# Designing a nanobody against a HicB-like antitoxin

The surface covered by the nanobody ran from one face of a helix, across neighboring strands, to an acidic loop. It belonged to a HicB-like antitoxin domain-containing protein from Parcubacteria group bacterium GW2011_GWA2_46_9. All structures and binding effects described here were computed, and none should be taken as an experimental finding.

Target sequence: MKYRIILEQDEDGMFVAECPSLPGCVSQGKSRKEALKNIQDAIKGYLESLKKHNEPIPPSIEEEMVEVDANLKESN

Starting nanobody sequence: QVQLVESGGGLVQPGGSLRLSCAASGFAFRYLAFSWVRQAPGEGFEWVSSIYTGGRTRDGDSAKGRFTTSRDDAKNTLYLQMSNLQPEDTGVYYCATGELTPNNLDGGSWGQGTQVTVSS

Backbone model:
Amino acid sequence: MKYRIILEQDEDGMFVAECPSLPGCVSQGKSRKEALKNIQDAIKGYLESLKKHNEPIPPSIEEEMVEVDANLKESN
Amino acid sequence: QVQLVESGGGLVQPGGSLRLSCAASGFAFRYLAFSWVRQAPGEGFEWVSSIYTGGRTRDGDSAKGRFTTSRDDAKNTLYLQMSNLQPEDTGVYYCATGELTPNNLDGGSWGQGTQVTVSS
């Protein structure tokens, strides 16, 4: 399952990760790697709690990659 | 759906202390971040603090050195310990889900608020 994460660094240098599909699901870490690990753990616990309480599970995101062959060189 | 109820507000003298509580009901408390926000009479909302999973806090300028935010995940309760209160701290104090910042107060579930009045 895949969920979108917003990751930002705050004024103290702490990395803060938020999952928008899960209201209030926010984690942090001293490094990017740590913040991503912590939000992953938080999402897992959040989803397990939703299931335990028979609440709807927000759907996993689906992303597609499209390759574009575009000639953006100047024509001079 | 998380429901939030603030309590512990009241009338205190300048220099006094007060401990606010925010009781959360519903699911997922330990996996959520929370914020405290206040509104003085006739003013807009001011971010006071946020607390993350694991207990790290971020304090707004008004809270630094005077207010301590904590959580008790076993009791599904947030706390705001306020000390050295001054008349300018008067207002309604709300708890909300999520990390709210001075530039983004949208997107949380909010309680109904608890009134704090600092007066002689």

Residues are numbered sequentially along each chain, not by an antibody scheme. In the starting model, Phe27, Ala28, Tyr31 and Leu32 of the binder's first binding loop, CDR1, gathered around Tyr46 of the target helix. In CDR2, Tyr52 lay against a target strand, while Arg56 and Arg58 reached the acidic loop. Each design was made from, and compared with, the best one so far, called the baseline.

## The strands and the acidic loop

The first design changed binder Arg56 to Phe. All told, it was predicted to bind more weakly. Arginine had formed salt bridges with target Asp10 and Asp12, packed against Met14 and Gln28, and hydrogen-bonded to Gln28. The variant could not be placed reliably, but a phenyl ring would presumably have kept much of the bulk while supplying none of those polar bonds.

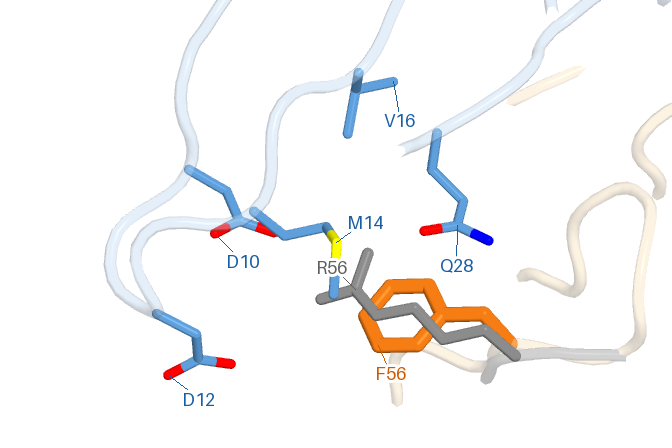
Binder Arg56 (gray) to Phe (orange), with target Asp10, Asp12, Met14 and Gln28 in blue. Each close-up shows one of several predicted models, with close polar atoms joined by dashes; the text counts only contacts that most of the models share.

Changing binder Tyr52 to Ile had an unfavorable effect on predicted binding. The tyrosine had rested on target Val26 and Gln28, and no dependable pose emerged without it. A shorter, branched side chain may have covered this strand less well than a flat ring.

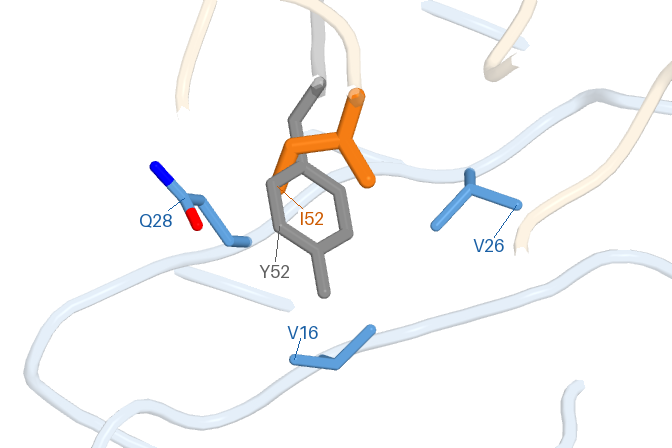
Tyr52 to Ile, with target Val16, Val26 and Gln28.

With binder Tyr52 to Trp, computed affinity declined from the baseline. The variant's position was uncertain, so the fate of the contacts with target Val26 and Gln28 was unknown. Aromatic character alone seemed insufficient, perhaps because the larger indole fitted poorly.

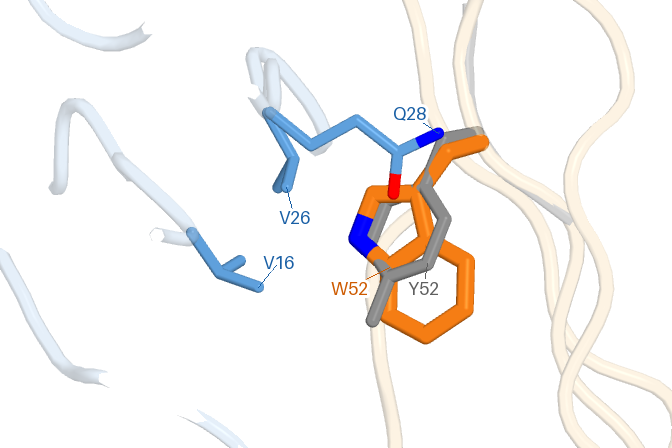
Tyr52 to Trp, with target Val16, Val26 and Gln28.

Relative to the baseline, Arg58 to Lys in CDR2 gave an equivalent binder in the prediction. Lysine kept the salt bridges to target Asp10 and Glu11, although packing on Asp10 was lost, as was the contact of binder Phe27 with target His53. Either positive side chain appeared to serve here, and arginine stayed.

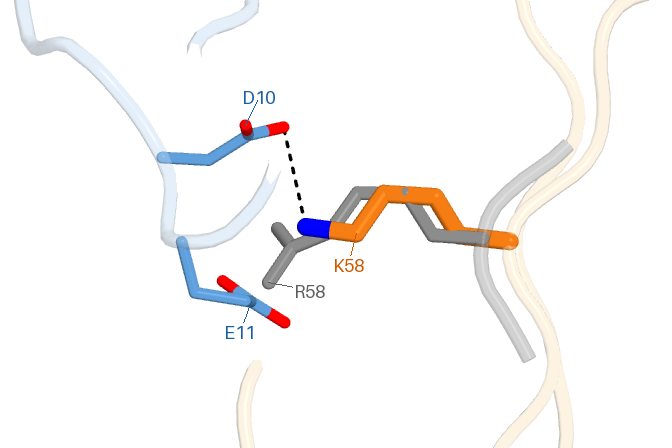
Arg58 to Lys, beside target Asp10 and Glu11.

The design carrying Glu99 to Leu, in the binder's CDR3, looked neither better nor worse in the model. Glutamate had only grazed target Val16 and Val26, whereas leucine packed against Val26. This added hydrophobic contact brought no evident benefit, and the edit was not kept.

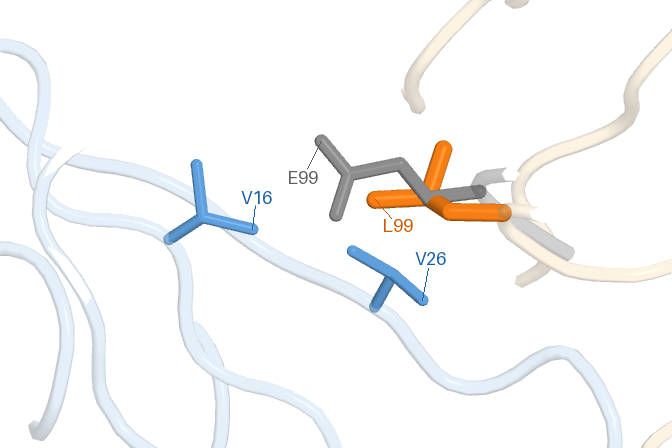
Glu99 to Leu, near target Val16 and Val26.

The next edit was binder Arg56 to Thr, and overall the variant was predicted to bind more strongly. Threonine kept the hydrogen bond to target Gln28 but gave up arginine's packing and salt bridges. Elsewhere, binder Tyr52 gained contact with target Ser27, and binder Thr53 formed a backbone-to-backbone hydrogen bond with target Val26 and a hydrogen bond to Ser27. Binder Ala28 lost its backbone hydrogen bond to target Ser49. A small polar residue probably let CDR2 settle against the strand, outweighing these losses. This design became the baseline.

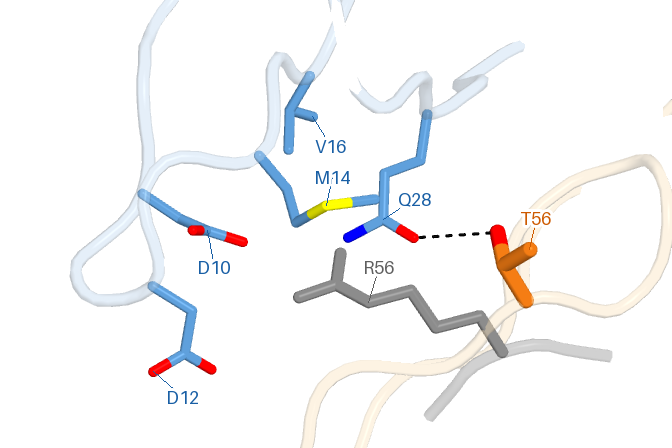
Arg56 to Thr, with target Asp10, Asp12, Met14 and Gln28.

The effect of binder Arg58 to Leu on modelled binding was strongly unfavorable. In the new baseline, arginine only brushed target Asp10, and the variant had no trustworthy pose, so the contacts did not explain so large a loss. Positive charge near the acidic loop may have mattered even without a close salt bridge.

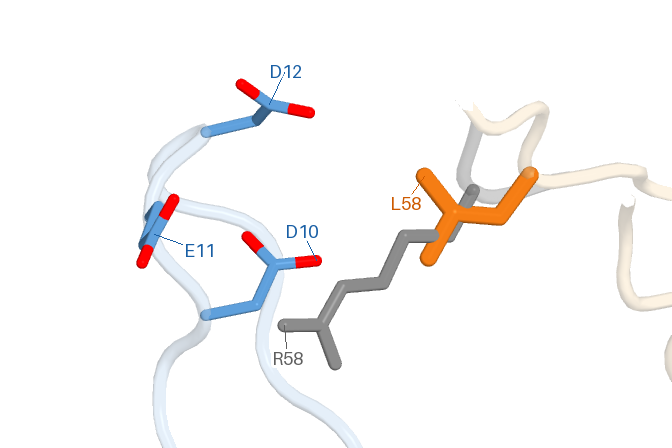
Arg58 to Leu, with target Asp10, Glu11 and Asp12.

For binder Tyr52 to Phe, predicted affinity fell far below the baseline. Tyrosine by now packed against target Val16, Val26, Ser27 and Gln28, and the variant could not be positioned with confidence. Phenylalanine lacks only the hydroxyl, which suggested that this group mattered, although no hydrogen bond had been identified for it.

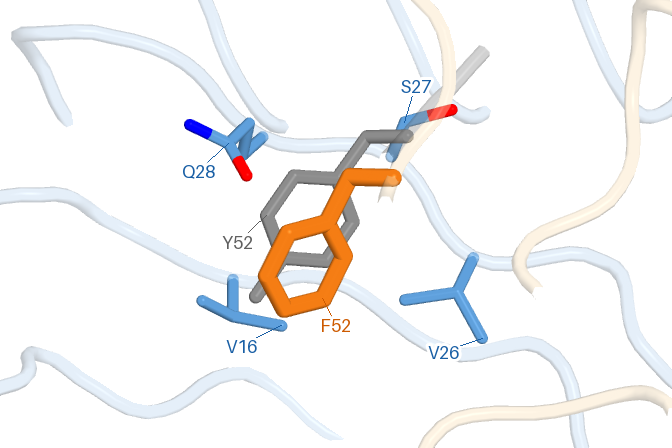
Tyr52 to Phe, with target Val16, Val26, Ser27 and Gln28.

## The helix and the adjoining strands

Compared with the baseline, Ala28 to Thr in CDR1 made the nanobody a far better predicted binder. Alanine had made only glancing contact with target Ser49. Threonine packed against target Tyr46, and its neighbor, binder Phe27, gained a backbone hydrogen bond to Ser49. The somewhat larger, branched side chain seemed to seat the loop more snugly on the helix. Thr28 was carried forward with Thr56.

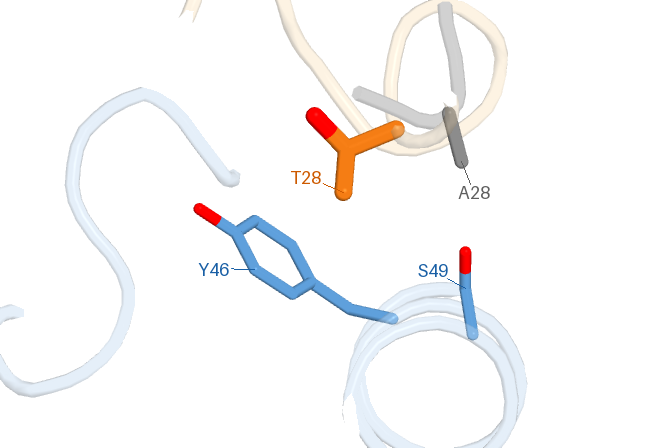
Ala28 to Thr, beside target Tyr46 and Ser49.

The design with binder Thr57 to Ile looked like a much worse binder in the model. Both side chains at this CDR2 position scarcely reached target Gln28, so the contacts offered no explanation. Threonine may have helped maintain the loop's own shape, and it was retained.

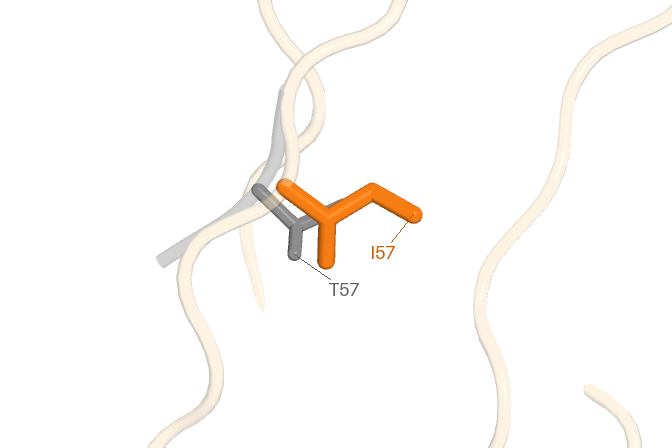
Thr57 to Ile, with no target residue close enough to be drawn.

Binder Phe27 to Ile gave a variant that was, all told, expected to bind far more weakly. Phenylalanine had lain against target Ser49, Leu50, His53 and Glu55, with a backbone hydrogen bond to Ser49. No reliable pose was found for the variant, but isoleucine plausibly lacked the reach and flat face needed to span that patch.

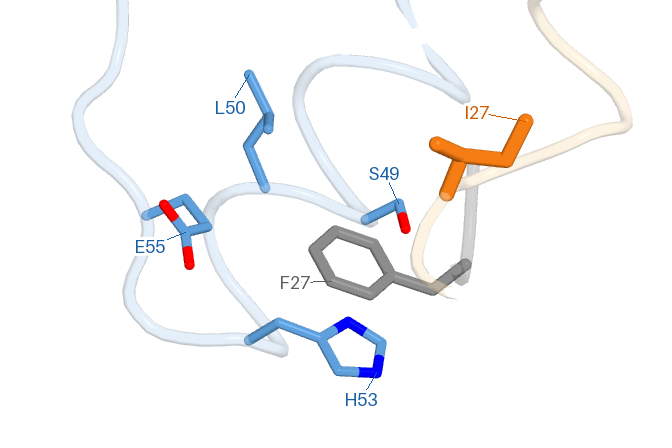
Phe27 to Ile, with the variant laid onto the earlier design's pose beside target Ser49, Leu50, His53 and Glu55.

Changing binder Tyr52 to Arg was highly unfavorable for computed binding. The edit removed the ring that had covered target Val16, Val26, Ser27 and Gln28, and left the binding geometry unresolved. Despite the nearby acidic loop, a flexible, charged side chain was probably a poor match for this partly hydrophobic site.

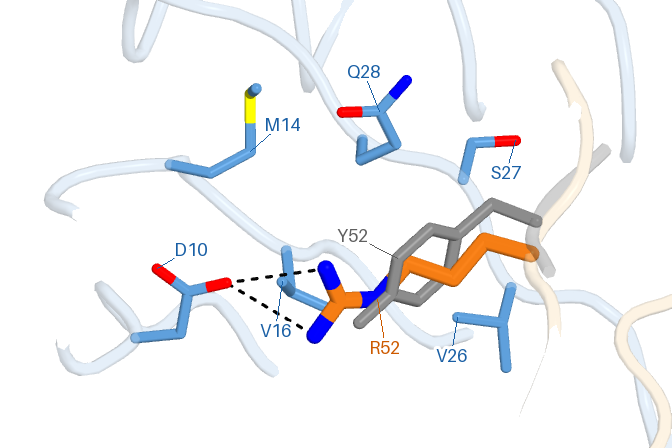
Tyr52 to Arg, with target Asp10, Met14, Val16, Val26, Ser27 and Gln28.

With Tyr31 to Glu in CDR1, modelled affinity dropped from the baseline. Tyrosine had packed on target Gly45 and Tyr46. The variant adopted a different pose, in which glutamate merely skimmed target Gln28. A glycine leaves a shallow space on a helix that a ring can cover, and a carboxylate was likely ill suited to that role.

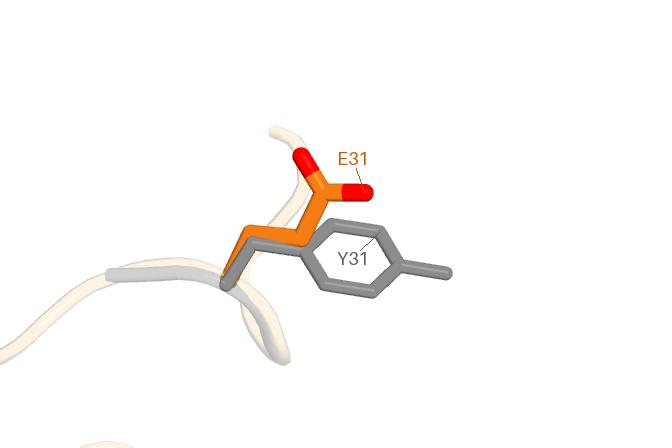
Tyr31 to Glu, with the old binder laid onto the new pose and no target residue near enough to be drawn.

Against the same baseline, Tyr31 to His made the nanobody a far poorer binder by prediction. Histidine still packed on target Gly45 and Tyr46, so the contacts did not account for the decline. Its smaller, more polar ring may have touched the same residues less effectively. Tyr31 stayed.

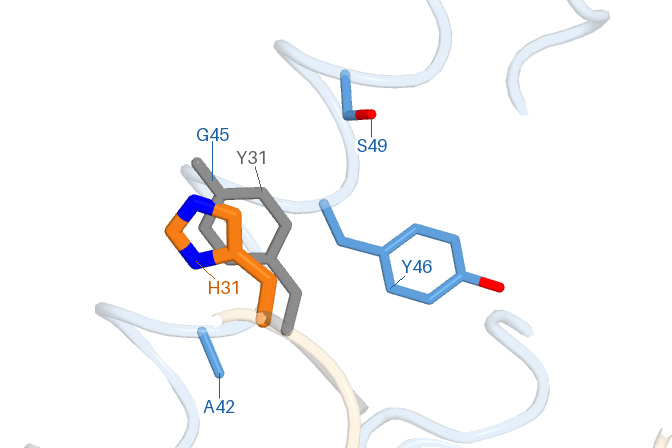
Tyr31 to His, with target Ala42, Gly45, Tyr46 and Ser49.

The design carrying binder Ala33 to Thr looked much worse than the baseline in predicted binding. This CDR1 alanine had packed on target Val26 while its backbone hydrogen-bonded to that of target Gly24. So close an approach probably left little room for a branched side chain, although the variant's pose was too uncertain to show a clash.

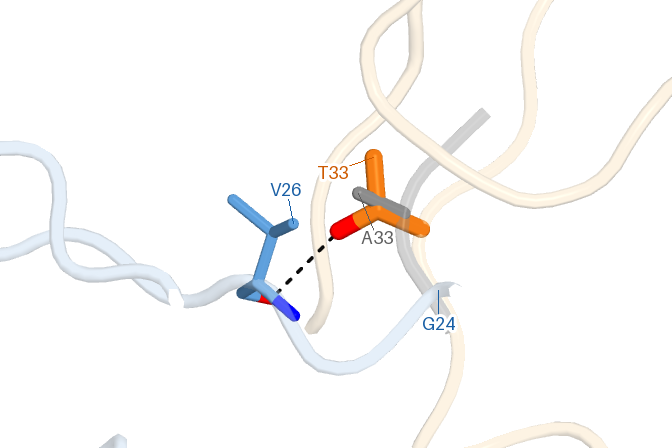
Ala33 to Thr, with target Gly24 and Val26.

## The acidic loop and its surroundings

Binder Arg58 to Lys was tried again, now alongside Thr28 and Thr56, and on balance it was predicted to bind more strongly. In this baseline, arginine formed a salt bridge only with target Glu11, whereas lysine paired with both Asp10 and Glu11. In the starting design, arginine had already reached both, which may explain why the same edit had been neutral there. Lys58 joined the baseline.

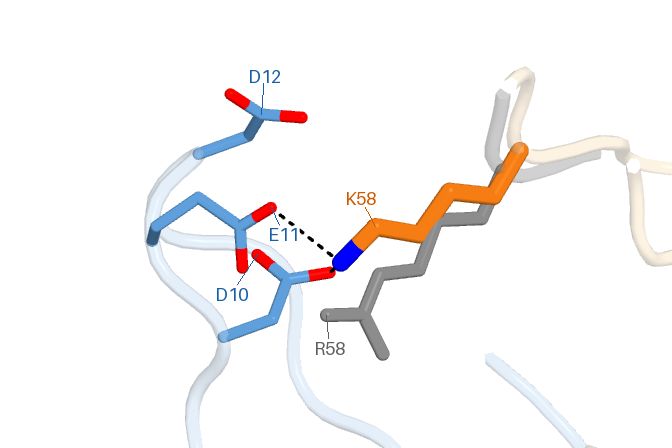
Arg58 to Lys, with target Asp10, Glu11 and Asp12.

The reversion of binder Thr56 to Arg had a strongly unfavorable effect on predicted binding. Arginine kept the hydrogen bond to target Gln28 and packed on Met14 and Gln28, but its original salt bridges did not return. Binder Tyr52 lost contact with target Val16 and Ser27, and binder Thr53 lost its backbone bond to target Val26. This supported the inference that bulk at position 56 kept CDR2 from lying close to the strand.

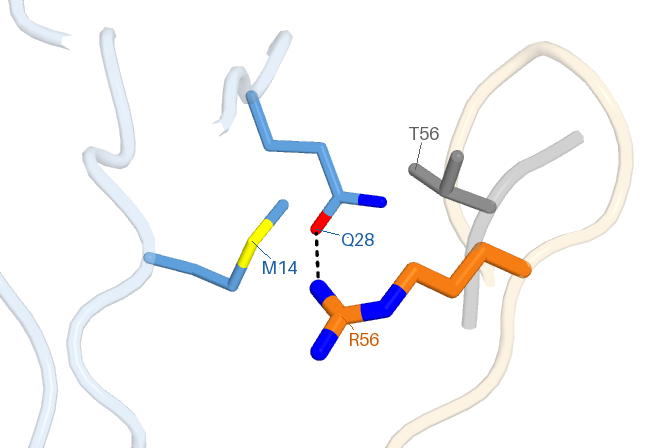
Thr56 to Arg, beside target Met14 and Gln28.

With binder Glu99 to Asp, computed affinity showed no real departure from the baseline. Aspartate packed against target Val26, where glutamate had only lightly touched Val16 and Val26. As with leucine, this contact seemed to contribute little, and Glu99 was retained.

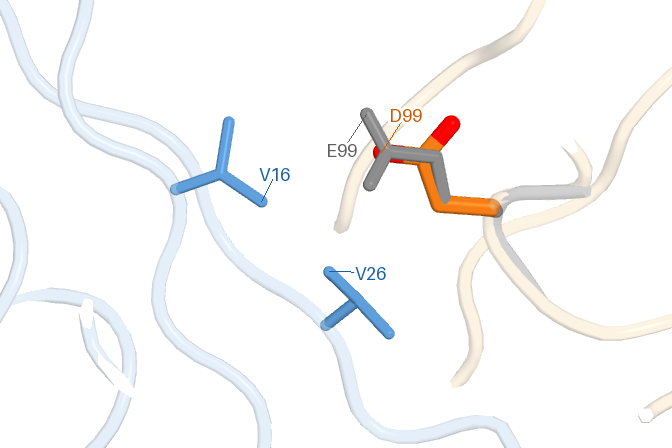
Glu99 to Asp, near target Val16 and Val26.

## The whole interface

The best design combined Ala28 to Thr, Arg56 to Thr and Arg58 to Lys. It was predicted to bind far better than the starting nanobody, and its interface was modelled with moderate confidence.

Final nanobody sequence: QVQLVESGGGLVQPGGSLRLSCAASGFTFRYLAFSWVRQAPGEGFEWVSSIYTGGTTKDGDSAKGRFTTSRDDAKNTLYLQMSNLQPEDTGVYYCATGELTPNNLDGGSWGQGTQVTVSS

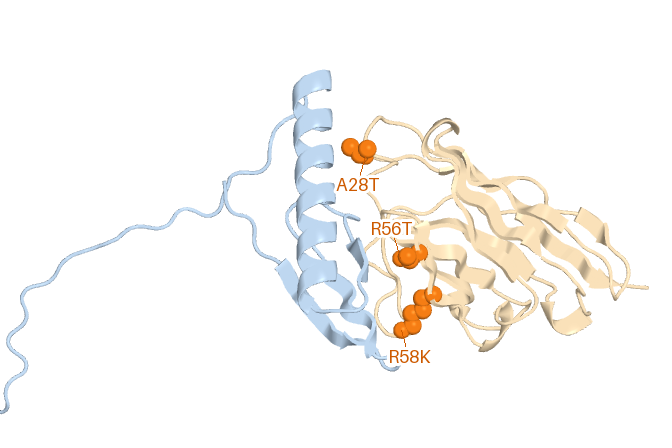
The final complex, with the target in pale blue, the binder in pale orange and the side chains that differ from the start as orange spheres.

At the target helix, the predictions favored broad aromatic rings and a compact residue between them: binder Phe27 against target His53, Thr28 against Tyr46, and Tyr31 over Ala42, Gly45 and Tyr46. Binder Leu32, which was never varied, also packed on Tyr46, while the small Ala33 suited the close backbone contact with target Gly24.

Along the strands, they favored tyrosine at binder position 52 over every replacement tried, together with a small polar threonine at 56. That threonine hydrogen-bonded to target Gln28 and appeared to let binder Thr53 pair with the backbone of target Val26. Opposite target Asp10 and Glu11, they favored a positive charge at binder position 58, with lysine preferred once Thr28 and Thr56 were present. Binder position 99 was indifferent to the edits tried.

The changes to avoid, according to the predictions, were replacing the binder's rings at 27, 31 or 52, adding bulk at 33 or 56, and putting an aliphatic side chain at 57 or 58. Overall, they favored a close fit of CDR1 and CDR2 to the target, even where an individual side chain gave up contacts to allow it.